Scientist: A proline at the end of a strand marks this site on a nuclear transport factor 2 family protein from Streptomyces. The binder is a 79-residue minibinder.

Target: MAEKTVQERNKEVVREFVNTLLNDRNPEKASELMGNRYVQHVHGVPDGREAFLKDIHDHFLDAFPNARLEVKRLIAEDDLVVCQAHIVLNAADPNDRGLASFDMFRLEDGGIVEHWVAAQPIPDTDPVNSNTPF

Starting binder: GDDDDERRRQGFEFLIDLLLGQLGMSPDTIAEGDPDEARAAEDFIRQARRADEVAEILALFQEFRAKIRAARAERARRQ

Computed backbone of the complex, before any changes:
């Protein structure tokens, strides 16, 4: 039986994590995919697994009940996974074009232990080029 | 109600912090940075806190980011 690479397994963990956390809105279940420590690089978001899960529940999930996430691409190298995603904060609002995000995660032993993000709002159609940010 | 408004306000603060961070800024250190950038960031924060919808905050951020990029490009030309 062929075994998946660590990178392939790590991409599966990250895909499951972001979907469970944001689309299923189940931070308790998502926490099963995290390691015992968690380092956060986003300003204003706490370190530590328990503190992060409470913060995202209180400040994101409760605030944006119609938020949705679509994974566009996953790229993995060594112990890092980069997730390119489209995040819509209010899927019921057609004017909410959402954010184009790149979330990077580091994993140890198959558990998420570190996170970075870069995200930008998606603008209206750009006459300079005809491409989406994806 | 009041609980819904509080959750919305908390979410807006989270989003504002996230967006500022994309430009290397935080609410606590804005005044210590470049004066033009500080003014633009303070204007963005004030307007975003008064927004009724997320889409307004995202549009305000685009204008704010353009101001920051222009200010940084102008400083680079002078150096």
């Amino acid at each position: 039986m062929a075994e998946k690479t660590v990178q392939e397994r790590n991409k599966e963990v990250v895909r499951e994590f972001v979907n469970t956390l944001l689309n299923d809105r189940n931070p308790e279940k998502a926490s099963e995919l995290m390691g015992n420590r968690y380092v956060q690089h986003v300003h204003g978001v706490p370190d530590g697994r328990e503190a992060f899960l409470k913060d995202i529940h209180d400040h994101f999930l409760d605030a944006f009940p119609n938020a949705r996430l679509e994974v566009k691409r996953l790229i993995a190298e060594d112990d890092l996974v980069v997730c390119q995603a489209h995040i819509v904060l209010n899927a019921a609002d057609p004017n909410d074009r959402g954010l184009a995000s790149f979330d990077m995660f580091r994993l140890e032993d198959g558990g998420i232990v570190e996170h970075w993000v870069a995200a930008q709002p998606i603008p209206d159609t750009d006459p300079v080029n005809s491409n989406t940010p994806f | 109600g009041d609980d819904d408004d509080e959750r919305r306000r908390q979410g807006f603060e989270f989003l504002i912090d996230l967006l500022l961070g994309q430009l290397g800024m935080s609410p606590d250190t804005i005044a210590e940075g470049d004066p033009d950038e500080a003014r633009a960031a303070e204007d963005f924060i004030r307007q975003a806190r008064r927004a009724d919808e997320v889409a307004e905050i995202l549009a305000l951020f685009q204008e704010f980011r353009a101001k920051i990029r222009a200010a940084r490009a102008e400083r680079a030309r002078r150096q």

Colleague: All structures and binding outcomes here are computed, not measured. The starting binder has no reliable pose, and each variant is compared with the parent, the best design so far.

Scientist: How do R7K in helix 1 and Q62T in helix 3 affect binding?

Colleague: Predicted binding strengthens, and both carry forward. A pose emerges with Lys7 against target Asp62, a suitable charge pairing, and Thr62 grazing target Pro121. Neither mutation can be credited alone.

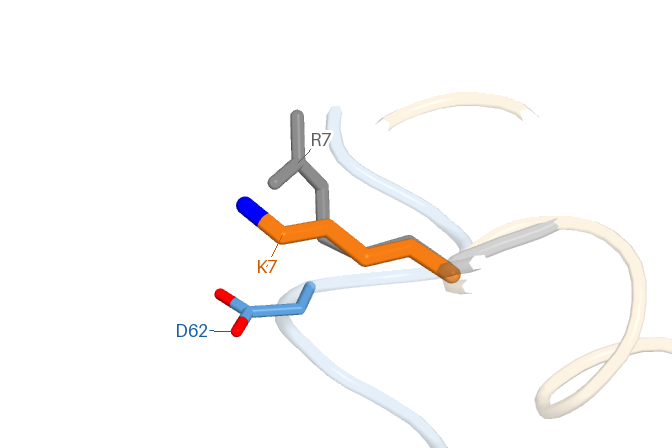
R7K beside target Asp62, with the old side chain gray, the new orange and target residues blue. These views use one predicted model apiece and draw its polar contacts as dashes; a bond that most other predictions lack is treated as absent in the text.

Scientist: Is the variant with F14M, L58R and R65Q worse than the parent?

Colleague: Yes, far worse in prediction, with no dependable pose. In the parent, Phe14 meets target Phe60, Arg65 brushes target Gln120, and Leu58 lies against target Gly98, Leu99 and Pro121. A charge on that nonpolar patch may be costly.

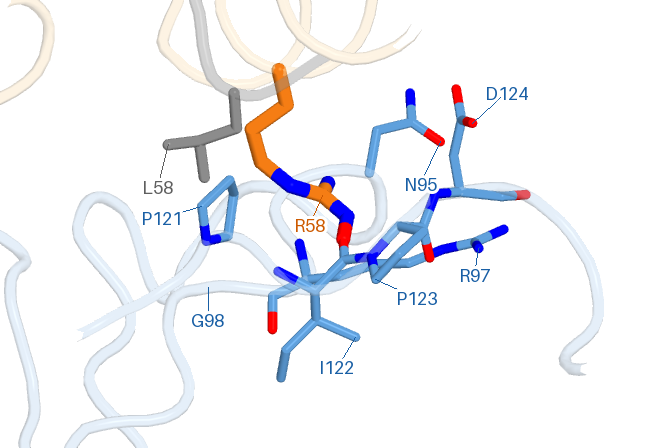
L58R with target Asn95, Gly98, Pro121 and Pro123.

Scientist: Is binding lower or higher after L18F?

Colleague: Higher, as modelled, and it stays. Leu18 only skims target Val42 and Val117, whereas the larger ring rests on both and on Ala119, probably filling hydrophobic space. Binder Phe14 switches from target Phe60 to His59, while binder Gln10 and Gln22 lose contacts.

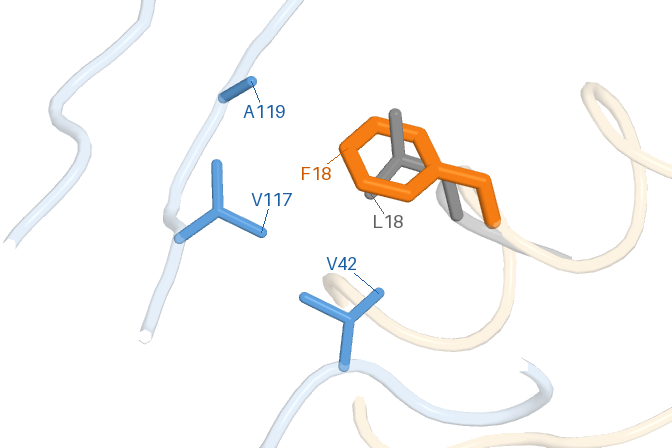
L18F with target Val42, Val117 and Ala119.

Scientist: What is the impact of L15M with R65Y?

Colleague: Predicted binding is essentially unaffected, so the parent stands. Met15 keeps leucine's contact with target Leu89 and adds Phe64, but Tyr65 gives up arginine's hydrogen bond to target Gln120. Gain and loss may cancel.

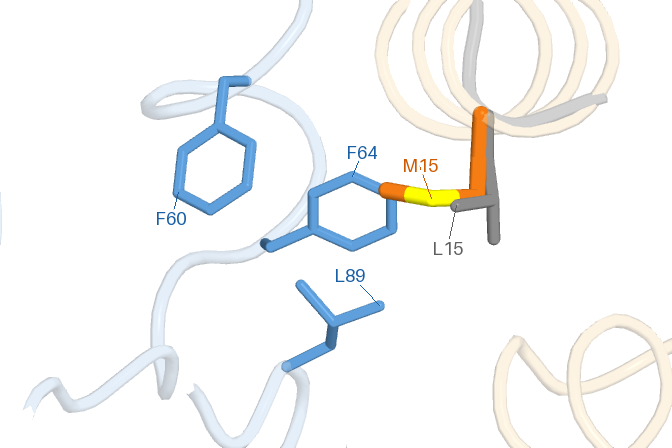
L15M with target Phe60, Phe64 and Leu89.

Scientist: Does V54F bind worse than the parent?

Colleague: Yes, it is predicted to be far worse, and is dropped. Val54 in helix 3 nestles against target Phe64 and Leu89. With phenylalanine no reliable pose remains, suggesting too little room for so large a ring.

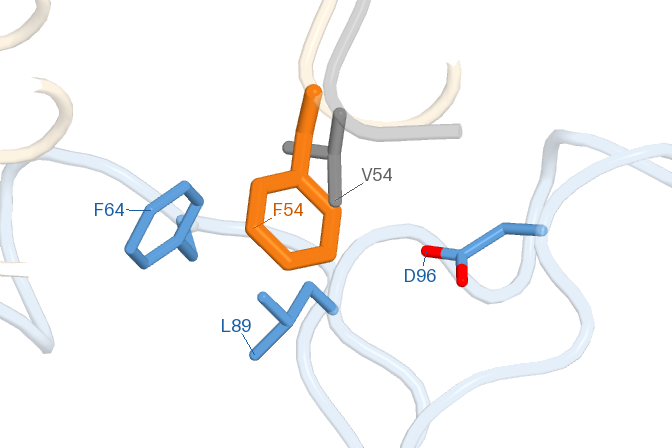
V54F with target Phe64, Leu89 and Asp96.

Scientist: Is binding lower or higher with F12Y, F14M and L58A?

Colleague: Lower in the model, so none is kept. Tyr12 still meets target Phe64, but Met14 loses target Val45 while holding His59, and Ala58 loses target Gly98 while holding Pro121. Reduced nonpolar coverage is a plausible cause.

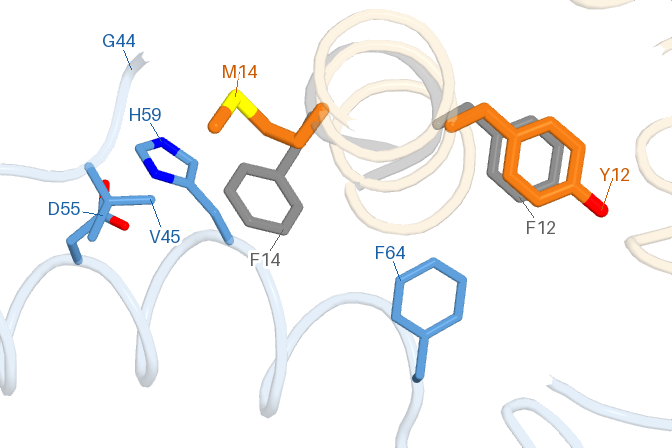
F14M and F12Y with target Val45, His59 and Phe64.

Scientist: What do F18K and A55G do?

Colleague: Predicted binding falls sharply, leaving no trustworthy pose, and both are discarded. Lysine puts a charge where the ring covered target Val42, Val117 and Ala119. Glycine removes the methyl against target Asn95 and Asp96, and may loosen helix 3.

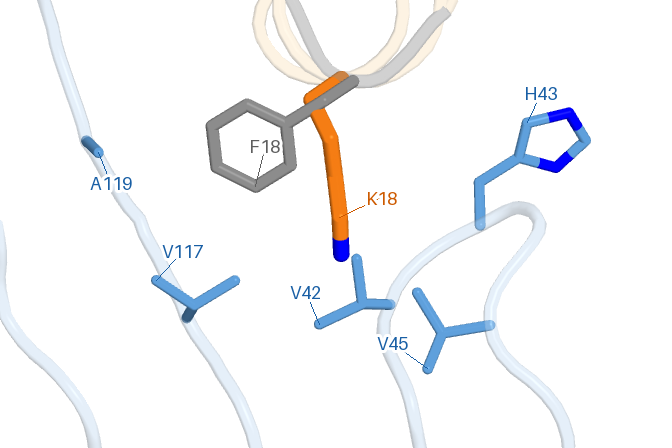
F18K laid onto the parent's pose, with target Val42, Val117 and Ala119.

Scientist: Is the F14W and T62L variant worse?

Colleague: No, it is predicted to be better and becomes the parent. Phe14 touched target Val45 and His59. Trp14 lies against His59 and Phe60, and its ring NH can supply the new hydrogen bond to target Asp55. Leu62 settles on target Pro121 and Pro123, which threonine only grazed. Either could drive the gain.

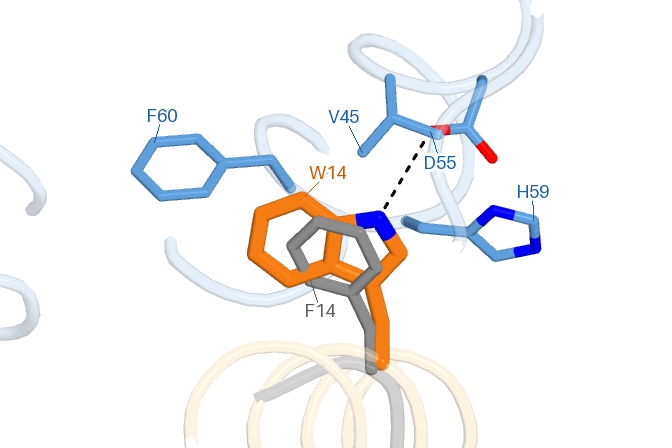
F14W with target Val45, Asp55, His59 and Phe60.

Scientist: Does A55S lower or raise binding?

Colleague: Neither, by prediction, so alanine stays. Ser55 keeps the contacts with target Asn95 and Asp96 and adds a hydrogen bond to target Asp93, which perhaps only replaces bonds to water.

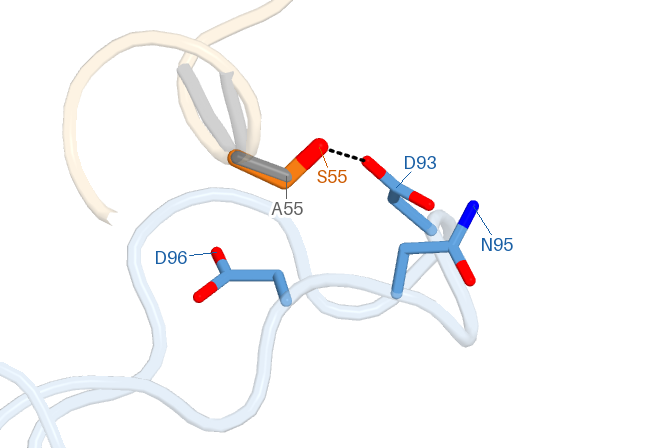
A55S with target Asp93, Asn95 and Asp96.

Scientist: What effect do Q10L and L62I have?

Colleague: Computed binding is about the same, and neither is adopted. Binder position 10 just brushes target His59 either way. Ile62 covers target Pro121 and Pro123 as leucine does, consistent with their similar size and chemistry.

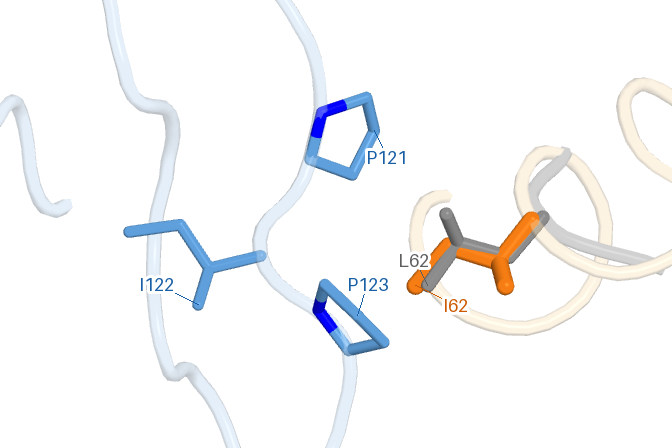
L62I with target Pro121, Ile122 and Pro123.

Scientist: Is W14R with L58V worse than the parent?

Colleague: Yes, much worse in prediction, so the parent holds. Arg14 forms a salt bridge with target Asp55 and a hydrogen bond to the target's Gly44 backbone, but loses Phe60. Val58 loses target Leu89 and Gly98, and binder Phe18 leaves both target valines. The polar gains apparently cannot repay the lost packing.

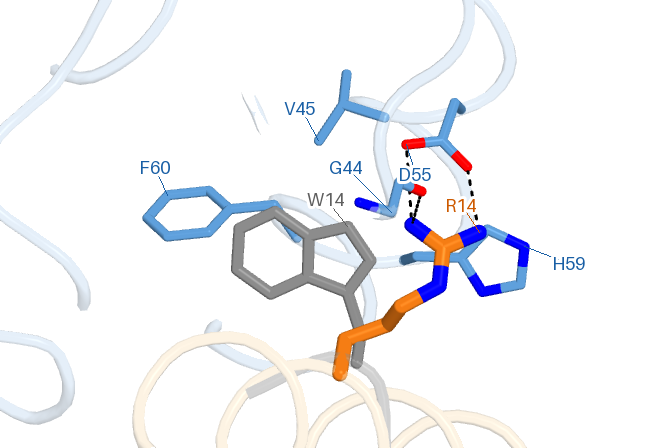
W14R with target Gly44, Asp55, His59 and Phe60.

Scientist: Is binding lower or higher after F18V and Q22L?

Colleague: Far lower, as computed, and both are set aside. Of the ring's three partners, the short Val18 only skims target Val42. Leu22 touches target Ala119 but cannot make glutamine's hydrogen bond to its backbone. Binder Leu19 also loses target Pro121.

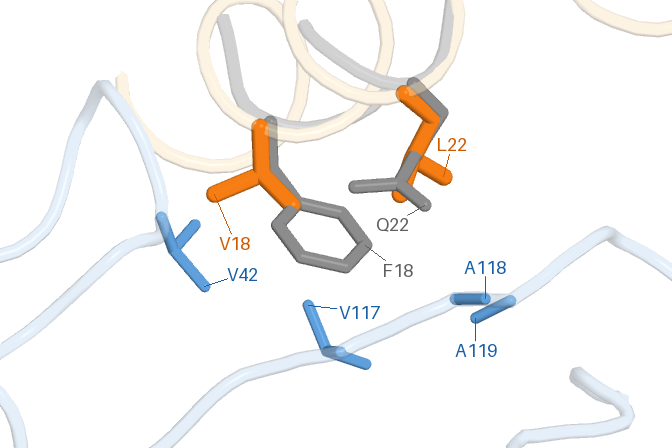
F18V and Q22L with target Val42, Val117, Ala118 and Ala119.

Scientist: How do E53Y and F61L change binding?

Colleague: Predicted binding drops steeply, so neither stays. In a binder loop, Tyr53 replaces a like-charge approach to target Asp93 with a hydrogen bond and added packing. But Leu61 loses phenylalanine's contact with target Pro121, the pose shifts, and binder Lys7 and Ala55 lose their partners. Local gains may come at the expense of overall fit.

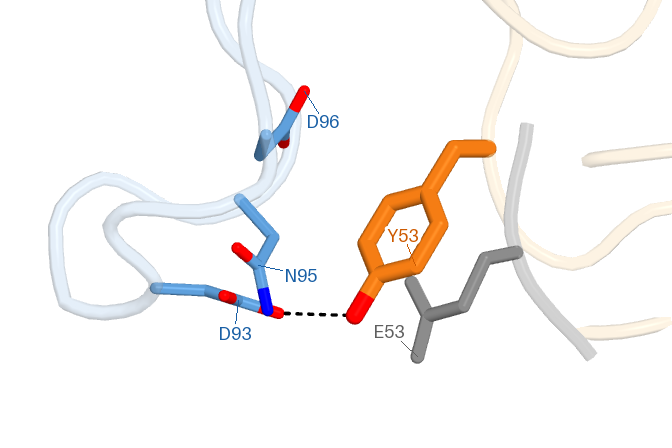
E53Y with target Asp93, Asn95 and Asp96, the old binder laid onto the new pose.

Scientist: Is the variant with S26D, I30V and V54P worse?

Colleague: No, it is modelled as better, and all three carry forward. In a loop, Asp26 presses on target His43, which serine only brushed, while position 30 still has no lasting contact. Pro54 keeps valine's contacts with target Phe64 and Leu89 and may steady the start of helix 3. Binder Glu53 gains a hydrogen bond to target Asn90.

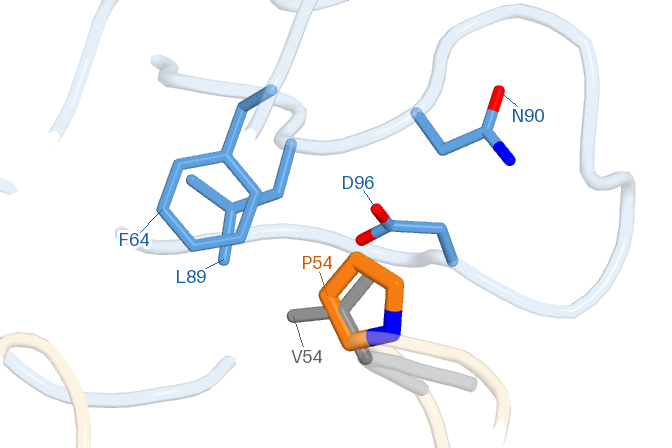
V54P with target Phe64, Leu89, Asn90 and Asp96.

Scientist: Do F12M, P27E and L58V lower or raise binding?

Colleague: They lower predicted binding greatly and are dropped. Met12 only grazes target Phe64, where phenylalanine sat firmly. Val58 loses target Leu89 and Gly98 and scarcely reaches Pro121, while loop position 27 makes no steady contact either way. Binder Trp14 also loses its hydrogen bond. Thinner packing is the likely cause.

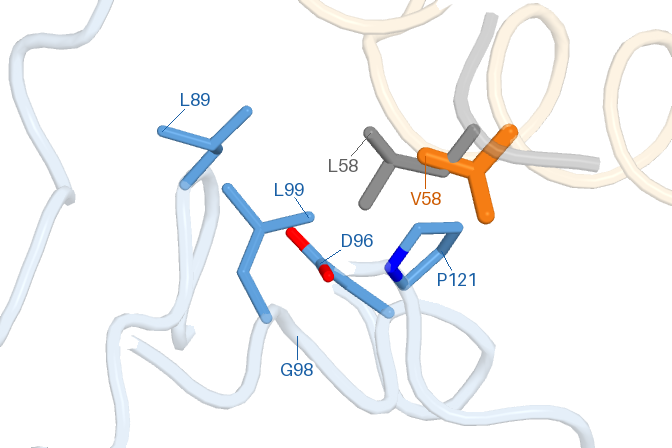
L58V with target Leu89, Gly98, Leu99 and Pro121.

Scientist: What is the impact of R8S and L62E?

Colleague: Expected binding decreases sharply, so the parent remains. Ser8 loses arginine's faint touch on target Ala63. Glu62 keeps target Pro121 but loses Pro123, and its carboxylate probably suits those nonpolar rings poorly.

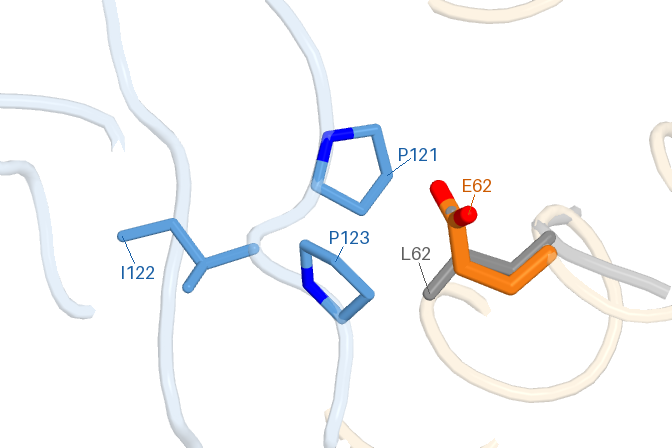
L62E with target Pro121, Ile122 and Pro123.

Scientist: Is D17T with A59R worse than the parent?

Colleague: No, it is predicted to be better, and both are kept. Thr17 brushes target His43, as aspartate did, and also Gly44. Binder position 59 has no steady contact before or after. These contacts do not explain the gain.

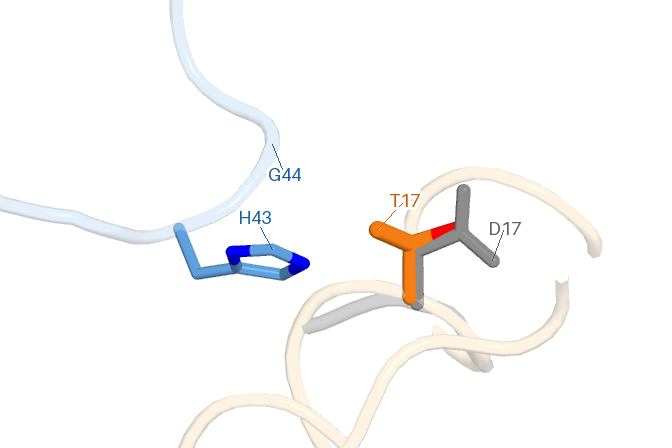
D17T with target His43 and Gly44.

Scientist: Which design is best overall?

Colleague: That last variant, which has a confidently modelled interface and is predicted to bind far better than the start.

Final binder: GDDDDEKRRQGFEWLITFLLGQLGMDPDTVAEGDPDEARAAEDFIRQARRADEPAEILRLFLEFRAKIRAARAERARRQ

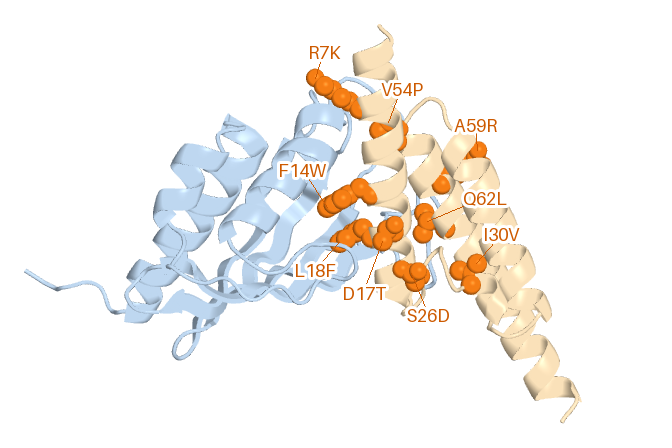
The final complex, with the target pale blue, the binder pale orange and side chains that differ from the start as orange spheres.

Scientist: So what does this target want from a binder?

Colleague: The predictions favor broad nonpolar packing from two helices. In helix 1, that means Phe18 over target Val42, Val117 and Ala119, Trp14 on target His59 and Phe60 with a hydrogen bond to Asp55, and an aromatic at 12 against target Phe64. Binder Leu15 covers target Phe64 and Leu89, and Gln22 bonds to the target's Ala119 backbone.

In helix 3, they favor a compact residue at 54, a small one such as alanine or serine at 55, and Leu58, Phe61 and leucine or isoleucine at 62 around target Pro121.

They disfavor bulk at binder position 54, shorter side chains at 18 or 58, and charges at 14, 18, 58 or 62, though most of that evidence comes from combined mutations. An extra hydrogen bond or salt bridge does not reliably improve predicted binding, especially when packing is lost.